The target is the REDY-like protein HapK from Amnibacterium, in a sequence that may be one domain of it.

Target sequence: MLRAVYVRTLKEGVTDDEYIDAWMPEGTAREDYPARVTVSHSTVDERSTVTVFEFEGDPEHVLDDLGALVRPDWRDRVGALVEHTDVETIFVETVSYGSVEAPASA

Starting binder, a nanobody numbered straight along its chain, and our first baseline: QVQLQESGGGLVQPGGSLRLSCAASGSSISKYYIGWYRQPPGKQREWVATIGTRGGAQYADSVKGRFAISRDNAKNTVYLQMNDLKPEDTAVYYCNADDFIDESWGQGTQVTVSS

Backbone model:
């Protein structure tokens, strides 16, 4: 499991749909997307976001795998919506355990 | 940090050909997704072509069938063969290297297609 992680401060008024459309390949439906993507907003600064691309892949081929997940001009399009980027990096998952289950309501 | 230098631009007549080169130093191009971009006069920079680490190439619709991107890792160089050039291909052409963490740009080379 690989994770490409981007921590970005979006410009004021940018919506999640505008942000996602900036990097989504043309003609690709989200249900057909070959990776799991999450976009999360800071509970302290709503313009601060983390985008995580989770995908199966070989670390030796990660660049071609990521290249297939975004449109070729994604950096220019995303850059027009972003005030600054704090993190851009790629992780290999080495440990995973536990589950996220909602507790029974009181 | 990879450093990129474009060359091979110039003045050419419509229907002519040019071959652009992007010479890299400081790191191997084998570690990068490489692209060519262009900025036409008075317009925003636009994507032209990219080549993956395994040689898979993609092209903008406006250049498909006329342009060919290739890489020579032994020479640490990427090429853009431009055939059947048209006046709308006039632009400054930039080479870009991207490992999806950092990107590097060359300084650009001017291509002018004019009678």
């Amino acid at each position: 499991m690989l994770r490409a992680v981007y921590v970005r401060t979006l410009k004021e008024g940018v919506t999640d749909d505008e942000y996602i459309d900036a990097w989504m390949p043309e003609g690709t439906a989200r249900e057909d997307y070959p990776a799991r993507v999450t976009v999360s907003h800071s509970t302290v600064d709503e313009r601060s976001t983390v985008t995580v691309f989770e995908f199966e892949g070989d670390p030796e081929h990660v660049l071609d795998d990521l290249g297939a997940l975004v449109r070729p001009d994604w950096r220019d399009r995303v850059g027009a919506l972003v005030e600054h980027t704090d993190v851009e990096t790629i992780f290999v998952e080495t440990v995973s355990y536990g589950s996220v289950e909602a507790p029974a309501s009181a | 940090q990879v450093q990129l230098q474009e060359s091979g631009g110039g003045l050419v007549q419509p229907g002519g050909s040019l071959r652009l080169s992007c010479a890299a130093s400081g790191s191997s191009i084998s570690k990068y997704y490489i692209g060519w971009y262009r900025q036409p006069p008075g317009k925003q920079r636009e994507w032209v072509a990219t080549i993956g680490t395994r040689g898979g190439a993609q092209y903008a619709d406006s250049v498909k069938g006329r342009f060919a991107i290739s890489r020579d890792n032994a020479k640490n160089t990427v090429y853009l063969q431009m055939n059947d050039l048209k006046p709308e291909d006039t632009a400054v052409y930039y080479c870009n290297a991207d490992d999806f963490i950092d990107e590097s740009w060359g300084q650009g080379t001017q291509v002018t297609v004019s009678s």

Every structure and binding effect here is a model's prediction, and experiments could show something different.

## Y32H with T53M

The first mutant carries two substitutions. Y32H sits in CDR1, where the binder's Y32 only grazes the target's L63. T53M sits in CDR2, where T53 does more: it packs against the target's L63, and both its side chain and its backbone hydrogen-bond to D64.

Together, these substitutions are predicted to weaken binding, so the baseline stays as it is. The model can't place the mutant with confidence, so there are no new contacts to read. One likely reason is that methionine's side chain can't replace threonine's hydrogen bond to D64, though Y32H may contribute too.

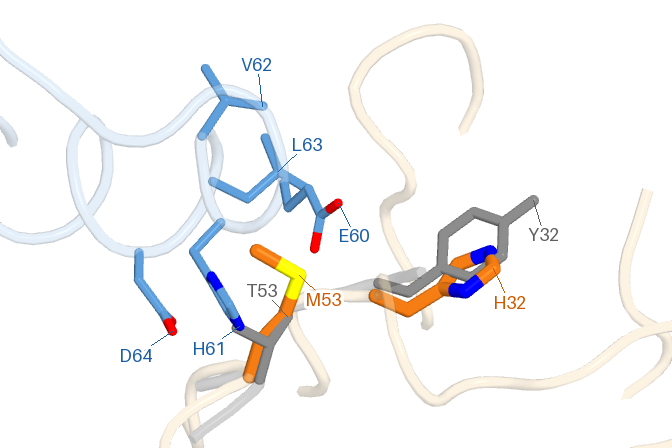
Close-up of Y32H and T53M, with the old side chains in gray, the new ones in orange and the target's H61, L63 and D64 among the residues in blue. The close-ups each come from a single predicted structure, whose polar contacts are dashed; the discussion ignores those that don't recur across predictions.

## Y32M with T53V

The same positions change again, on the same baseline. Y32M replaces the CDR1 tyrosine that lightly touches the target's L63, and T53V replaces the CDR2 threonine that packs on L63 and hydrogen-bonds to D64.

This pair is expected to hurt, and the baseline doesn't move. Again the mutant's pose is too uncertain to give contacts. Valine is close to threonine in size but has no hydroxyl, so a lost side-chain hydrogen bond to D64 is a reasonable guess. The pairing keeps us from assigning the loss to either position.

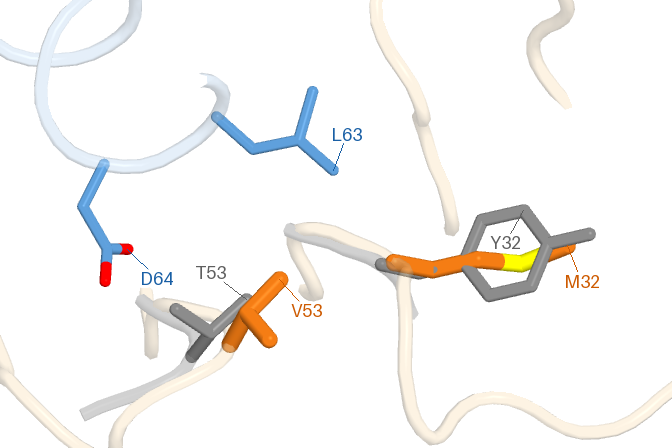
Close-up of Y32M and T53V beside the target's L63 and D64.

## D98F

Now a single substitution in CDR3. The binder's D98 packs against the target's R75 and forms a salt bridge with it, negative charge to positive. D98F puts a large, uncharged aromatic ring there.

The model expects this substitution to hurt, and the baseline is kept. It offers no reliable placement for F98. Because nothing else changes, the effect belongs to this position, and the likely reason is the loss of the negative charge that faces R75.

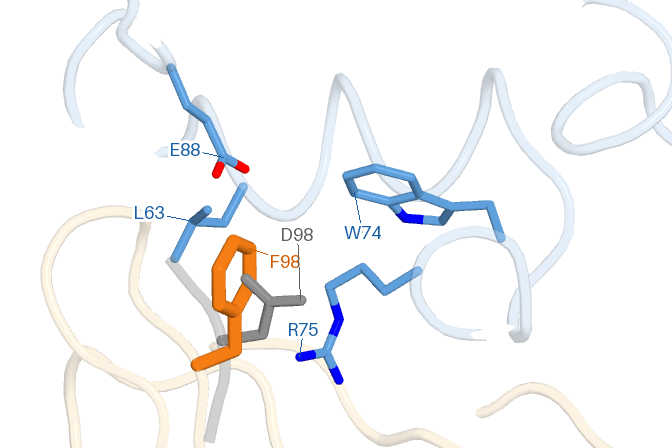
Close-up of D98F near the target's R75, W74, L63 and E88.

## Y32R with F100Y

This mutant joins Y32R in CDR1 to F100Y in CDR3. Y32 makes only slight contact with the target's L63. F100 is far more buried: its ring packs among the target's L63, L66, G67, V70 and W74, while its backbone hydrogen-bonds to Y6.

Binding is predicted to weaken, so we stay with the same baseline. No dependable contacts can be given for R32 or Y100. Tyrosine adds a polar hydroxyl to a ring that sits in mostly greasy surroundings, which may be unwelcome, but the arginine could equally be at fault.

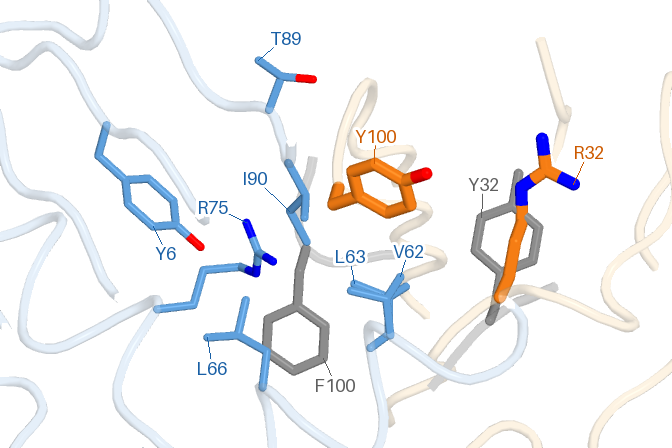
Close-up of Y32R and F100Y with the target's Y6, L63, L66 and neighboring residues.

## I101T

Next to F100 in CDR3 is the binder's I101, which packs against the target's T89 and I90, on a strand. I101T swaps a greasy side chain for a smaller one with a hydroxyl.

The substitution is predicted to leave binding about where it was, and the baseline is not replaced. T101 still packs on T89 and I90. That preserved contact probably explains the flat result.

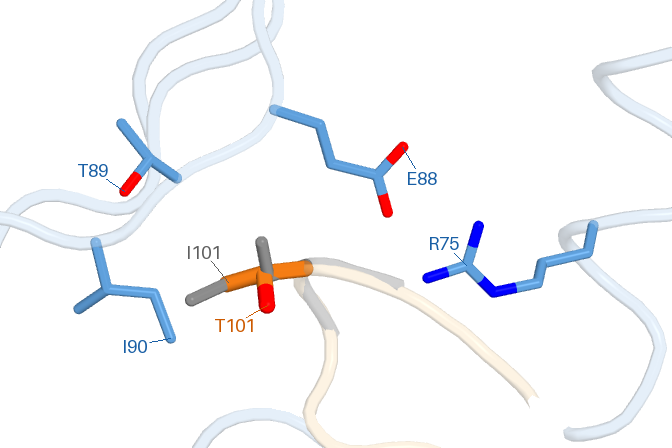
Close-up of I101T against the target's T89 and I90, with E88 and R75 nearby.

## Q58L

The binder's Q58 lies in CDR2, at the edge of the interface, in light contact with the target's G67 and P72. Q58L trades a polar side chain for a greasy one of similar size.

On its own, this substitution is expected to hurt, and the baseline carries on unchanged. The mutant has no trustworthy pose, and the old residue's slight contacts don't explain why the change should matter.

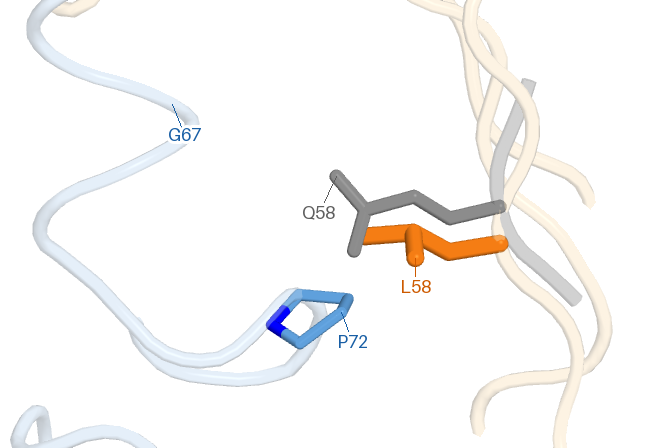
Close-up of Q58L near the target's G67 and P72.

## I101V

Back to CDR3 and the same isoleucine, packed on the target's T89 and I90. I101V keeps the greasy character and trims the side chain a little.

Predicted binding is essentially unchanged, so the baseline remains. V101 packs on the same T89 and I90. As with threonine here, a modest change in size seems to be tolerated when the packing survives.

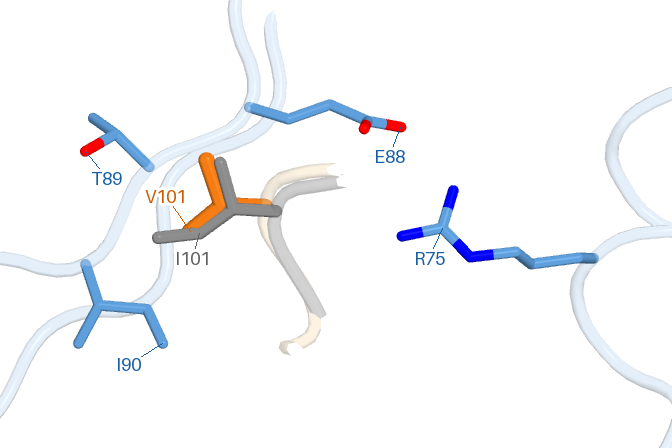
Close-up of I101V against the target's T89 and I90, with E88 and R75 nearby.

## T53H with D99L

Here T53H in CDR2 meets D99L in CDR3. T53 packs on the target's L63 and hydrogen-bonds to D64 through both side chain and backbone. D99 also packs on L63.

The combination is predicted to weaken binding, and the baseline holds. Neither new residue is placed confidently. Histidine is polar but much bulkier than threonine, so it may not fit the same spot; D99L could also be responsible, and this mutant can't tell them apart.

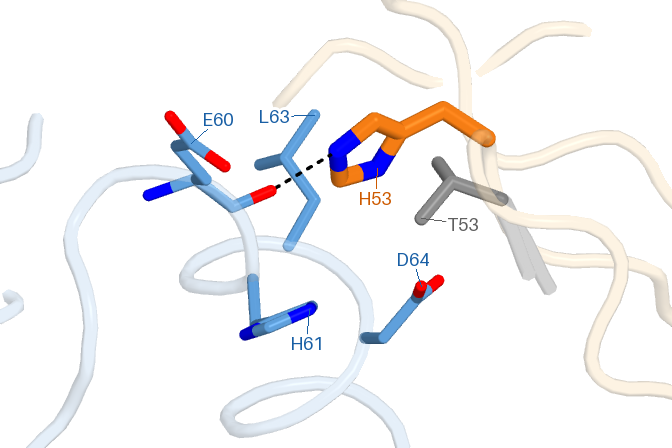
Close-up of T53H beside the target's H61, L63 and D64.

## I101Q with D102G

Two neighbors in CDR3 change together. I101 packs on the target's T89 and I90. D102 sits close to the target's E88, so two negative charges face each other. I101Q brings in a longer polar side chain, and D102G removes the side chain and its charge.

This mutant is predicted to strengthen binding, and it becomes the new baseline. Q101 keeps the packing on T89 and I90, and its side chain adds a hydrogen bond to the backbone of I90. The backbone of G102 now hydrogen-bonds to E88. Relief of the repulsion at E88 probably helps, but the substitutions arrive together and their shares are unknown. There is a cost in CDR2, where the backbones of T53 and R54 lose their hydrogen bonds to D64.

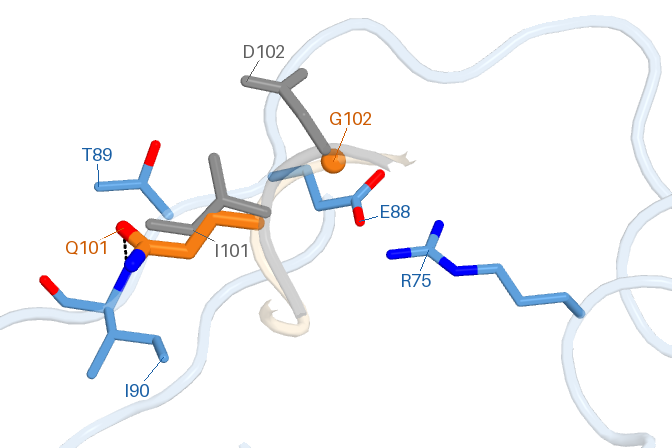
Close-up of I101Q and D102G with the target's E88, T89, I90 and R75.

## Y33T with E103W

On the new baseline, Y33 in CDR1 packs on the target's L63 and G67, and E103 in CDR3 packs on R75. Y33T removes an aromatic ring, while E103W adds one and removes a negative charge.

The pair is expected to hurt, so the I101Q and D102G mutant remains the baseline. T33 has no steady contact with the target. W103 still packs on R75, but without a charge to offer it. The lost tyrosine contacts are a plausible cause, with the lost charge as a second candidate.

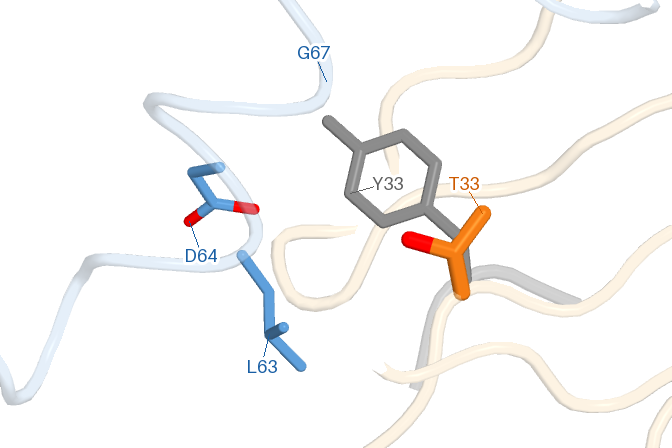
Close-up of Y33T near the target's L63, D64 and G67.

## E103D

The same CDR3 glutamate, packed on the target's R75, now changes alone. E103D keeps the negative charge and shortens the side chain.

This one is predicted to strengthen binding, and it is carried forward as the baseline. D103 packs on R75 and also forms a salt bridge with it. The shorter acid seems to suit this spot better. Elsewhere, the backbone of T53 regains its hydrogen bond to D64, while Y37 in the framework stops packing on D76.

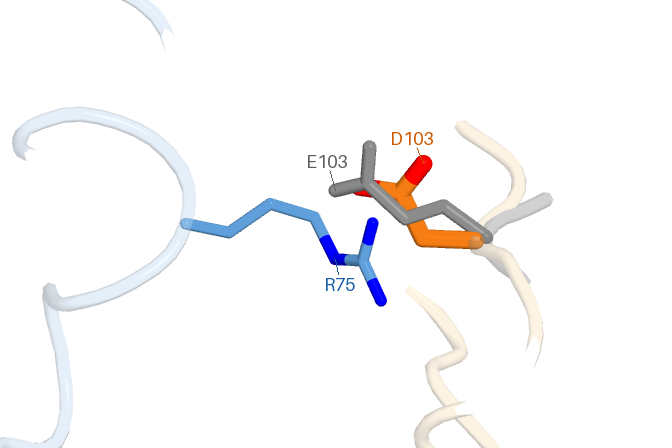
Close-up of E103D beside the target's R75.

## Y33E with F100N

This mutant changes two aromatic residues. Y33 in CDR1 packs on the target's L63, D64 and G67. F100 in CDR3 fills the space among L63, L66, G67, V70 and W74, with its backbone hydrogen-bonded to Y6. Y33E brings a negative charge, and F100N a small polar side chain.

Binding is predicted to weaken greatly, and the baseline stays with E103D. The pose is too unsure to read. Losing the greasy ring at position 100 is a likely contributor, as is placing an acid near D64, but the two effects aren't separated.

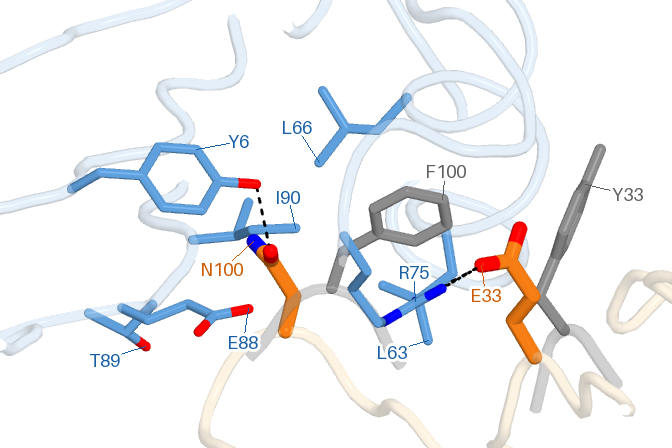
Close-up of Y33E and F100N with the target's L63, L66, Y6 and neighboring residues.

## G52Y with Q58R

Both substitutions fall in CDR2. G52 is barely in touch with the target's D64, and Q58 barely with P72. G52Y adds an aromatic ring where there was no side chain, and Q58R adds length and a positive charge.

The pair is expected to help by a large margin, and it becomes the baseline. Y52 packs on the target's G67, and R58 packs on P72. Y33 also changes its role, giving up its packing on L63, D64 and G67 for a hydrogen bond to W74. The likely reason is that larger side chains turn loose contacts into real packing, though we can't say which one matters more.

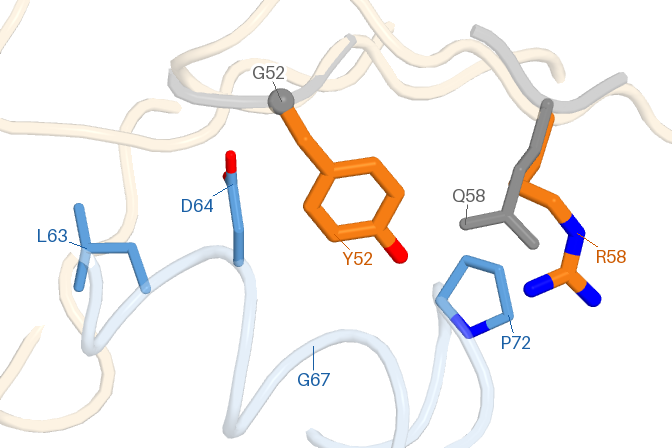
Close-up of G52Y and Q58R with the target's G67, P72, L63 and D64.

## D98E with D103W

Two CDR3 aspartates, both in salt bridges with the target's R75, change at once. D103 packs on R75 as well. D98E keeps the charge on a longer side chain; D103W gives the charge up for a large aromatic ring.

The model predicts much weaker binding, and the baseline is retained. E98 still has its salt bridge, while W103 only packs on R75. Y33 loses its hydrogen bond to W74, and the backbone of G102 loses the one to E88. The missing charge at 103 is a fair suspect, but D98E isn't cleared.

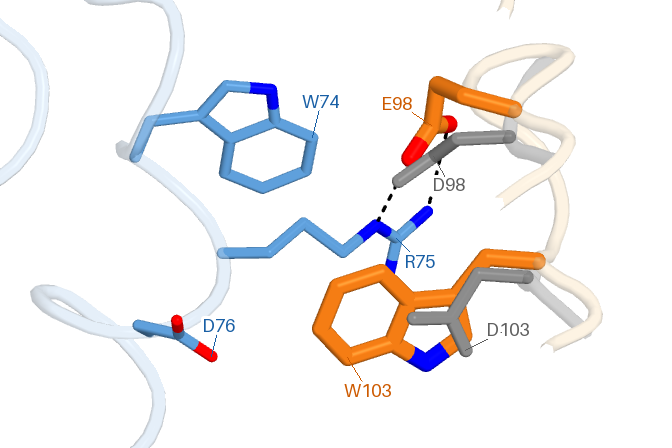
Close-up of D98E and D103W near the target's R75, W74 and D76.

## D99Y

Between those positions, the binder's D99 packs on the target's L63. D99Y stands alone here, replacing a small acid with a large aromatic side chain.

This substitution is expected to hurt badly, and the baseline doesn't change. Yet Y99 still packs on L63, and Q101 even gains a hydrogen bond to T89. The contacts don't explain the drop, so we leave the cause open.

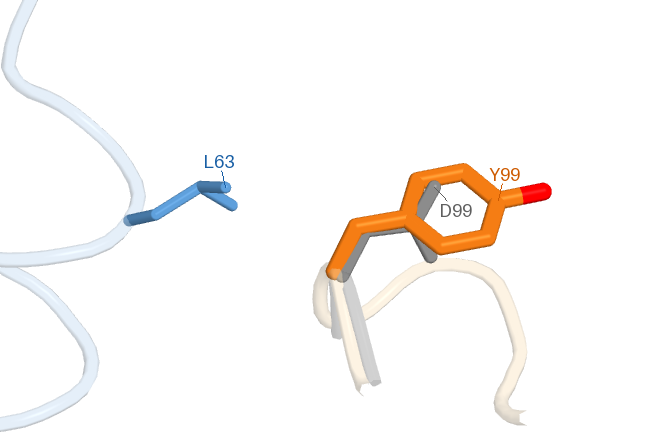
Close-up of D99Y beside the target's L63.

## Y52G with R58K

Back in CDR2, Y52 packs on the target's G67 and R58 on P72. Y52G returns position 52 to glycine, and R58K keeps the positive charge on a different side chain.

Together they are predicted to weaken binding, so Y52 and R58 stay in the baseline. G52 falls back to a faint touch on D64, and K58 only brushes A68. Y33 also loses its hydrogen bond to W74. Lost packing is the simplest reading, and charge alone at 58 doesn't appear to make up for it.

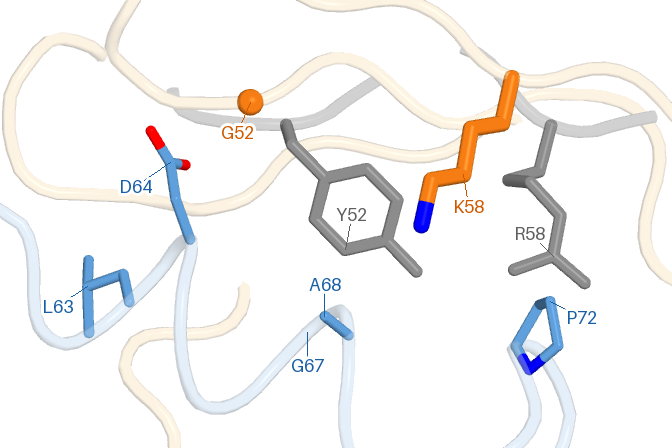
Close-up of Y52G and R58K with the target's G67, P72, D64, L63 and A68.

## Y33D with D99E

Y33 in CDR1 hydrogen-bonds to the target's W74, and D99 in CDR3 packs on L63. Y33D replaces the aromatic ring with a short acid, and D99E lengthens an existing one.

Binding is predicted to suffer a large loss, and the baseline stands. The model settles on no clear pose. Losing the tyrosine is a plausible cause, but D99E may share the blame.

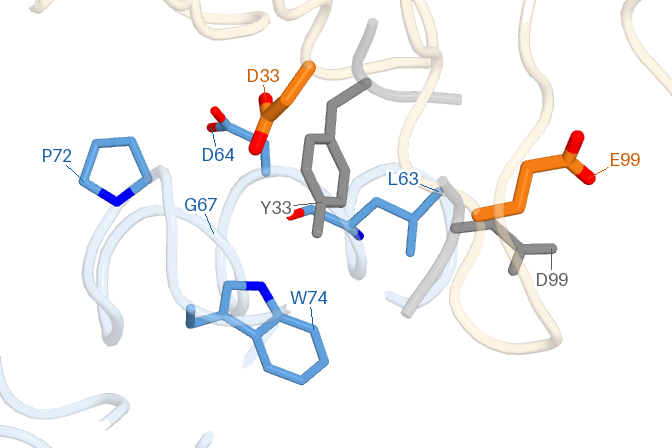
Close-up of Y33D and D99E with the target's W74, L63, D64, G67 and P72.

## T50P with D98E

T50 in CDR2 lightly touches the target's P72, and D98 in CDR3 holds its salt bridge with R75. T50P brings in a rigid, greasy residue, and D98E lengthens the acid.

This mutant is expected to hurt severely, and the baseline is kept. Locally the contacts look fine: P50 packs on P72, and E98 packs on R75 and keeps the salt bridge. Elsewhere, Y33 loses its hydrogen bond to W74 and R54 stops packing on D64. Those losses may matter, but they don't clearly account for so large a drop.

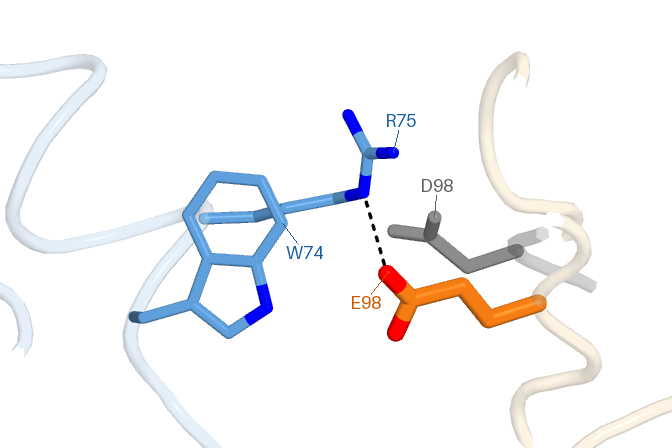
Close-up of D98E near the target's R75 and W74.

## The best design

The best design overall is the mutant that added G52Y and Q58R to I101Q, D102G and E103D. It is predicted to bind far more strongly than the starting nanobody.

Final sequence: QVQLQESGGGLVQPGGSLRLSCAASGSSISKYYIGWYRQPPGKQREWVATIYTRGGARYADSVKGRFAISRDNAKNTVYLQMNDLKPEDTAVYYCNADDFQGDSWGQGTQVTVSS

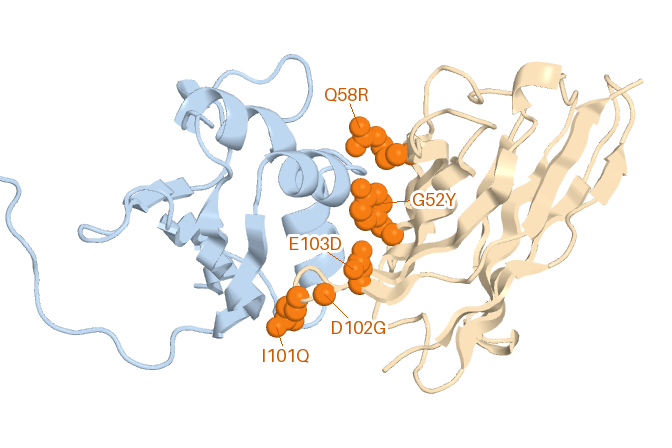
The whole final complex, with the target in pale blue, the binder in pale orange and the side chains that differ from the start as orange spheres.

## What this target wants from a binder

The predictions favor short acids in CDR3 facing the target's R75. At 103, aspartate alone improves on glutamate, and tryptophan appears only in weaker mutants. At 98, losing the charge hurts; glutamate also looks risky, though it was only tried in company. Keep D99 as well: tyrosine alone is costly there, for reasons the contacts don't show.

Between them, F100 supplies a greasy ring for L63, L66, G67, V70 and W74. Tyrosine and asparagine both fared worse, each alongside another substitution. Position 101 is forgiving, and glutamine with glycine at 102 is favored. Avoiding an acid beside E88 makes sense, but that pair was never split.

In CDR2, the predictions favor tyrosine at 52 and arginine at 58 as a pair, to pack on G67 and P72. Leucine at 58 is best avoided. Threonine at 53 suits L63 and D64, and every replacement did worse, always with a partner. R54 pairs with the acids D64 and D65, and framework R45 with D76; neither was varied, so their value is inferred from contacts alone.

In CDR1, keep the aromatic Y33. Threonine, glutamate and aspartate all came with weaker predicted binding, though never alone. Changes at 32 and 50 remain unresolved for the same reason.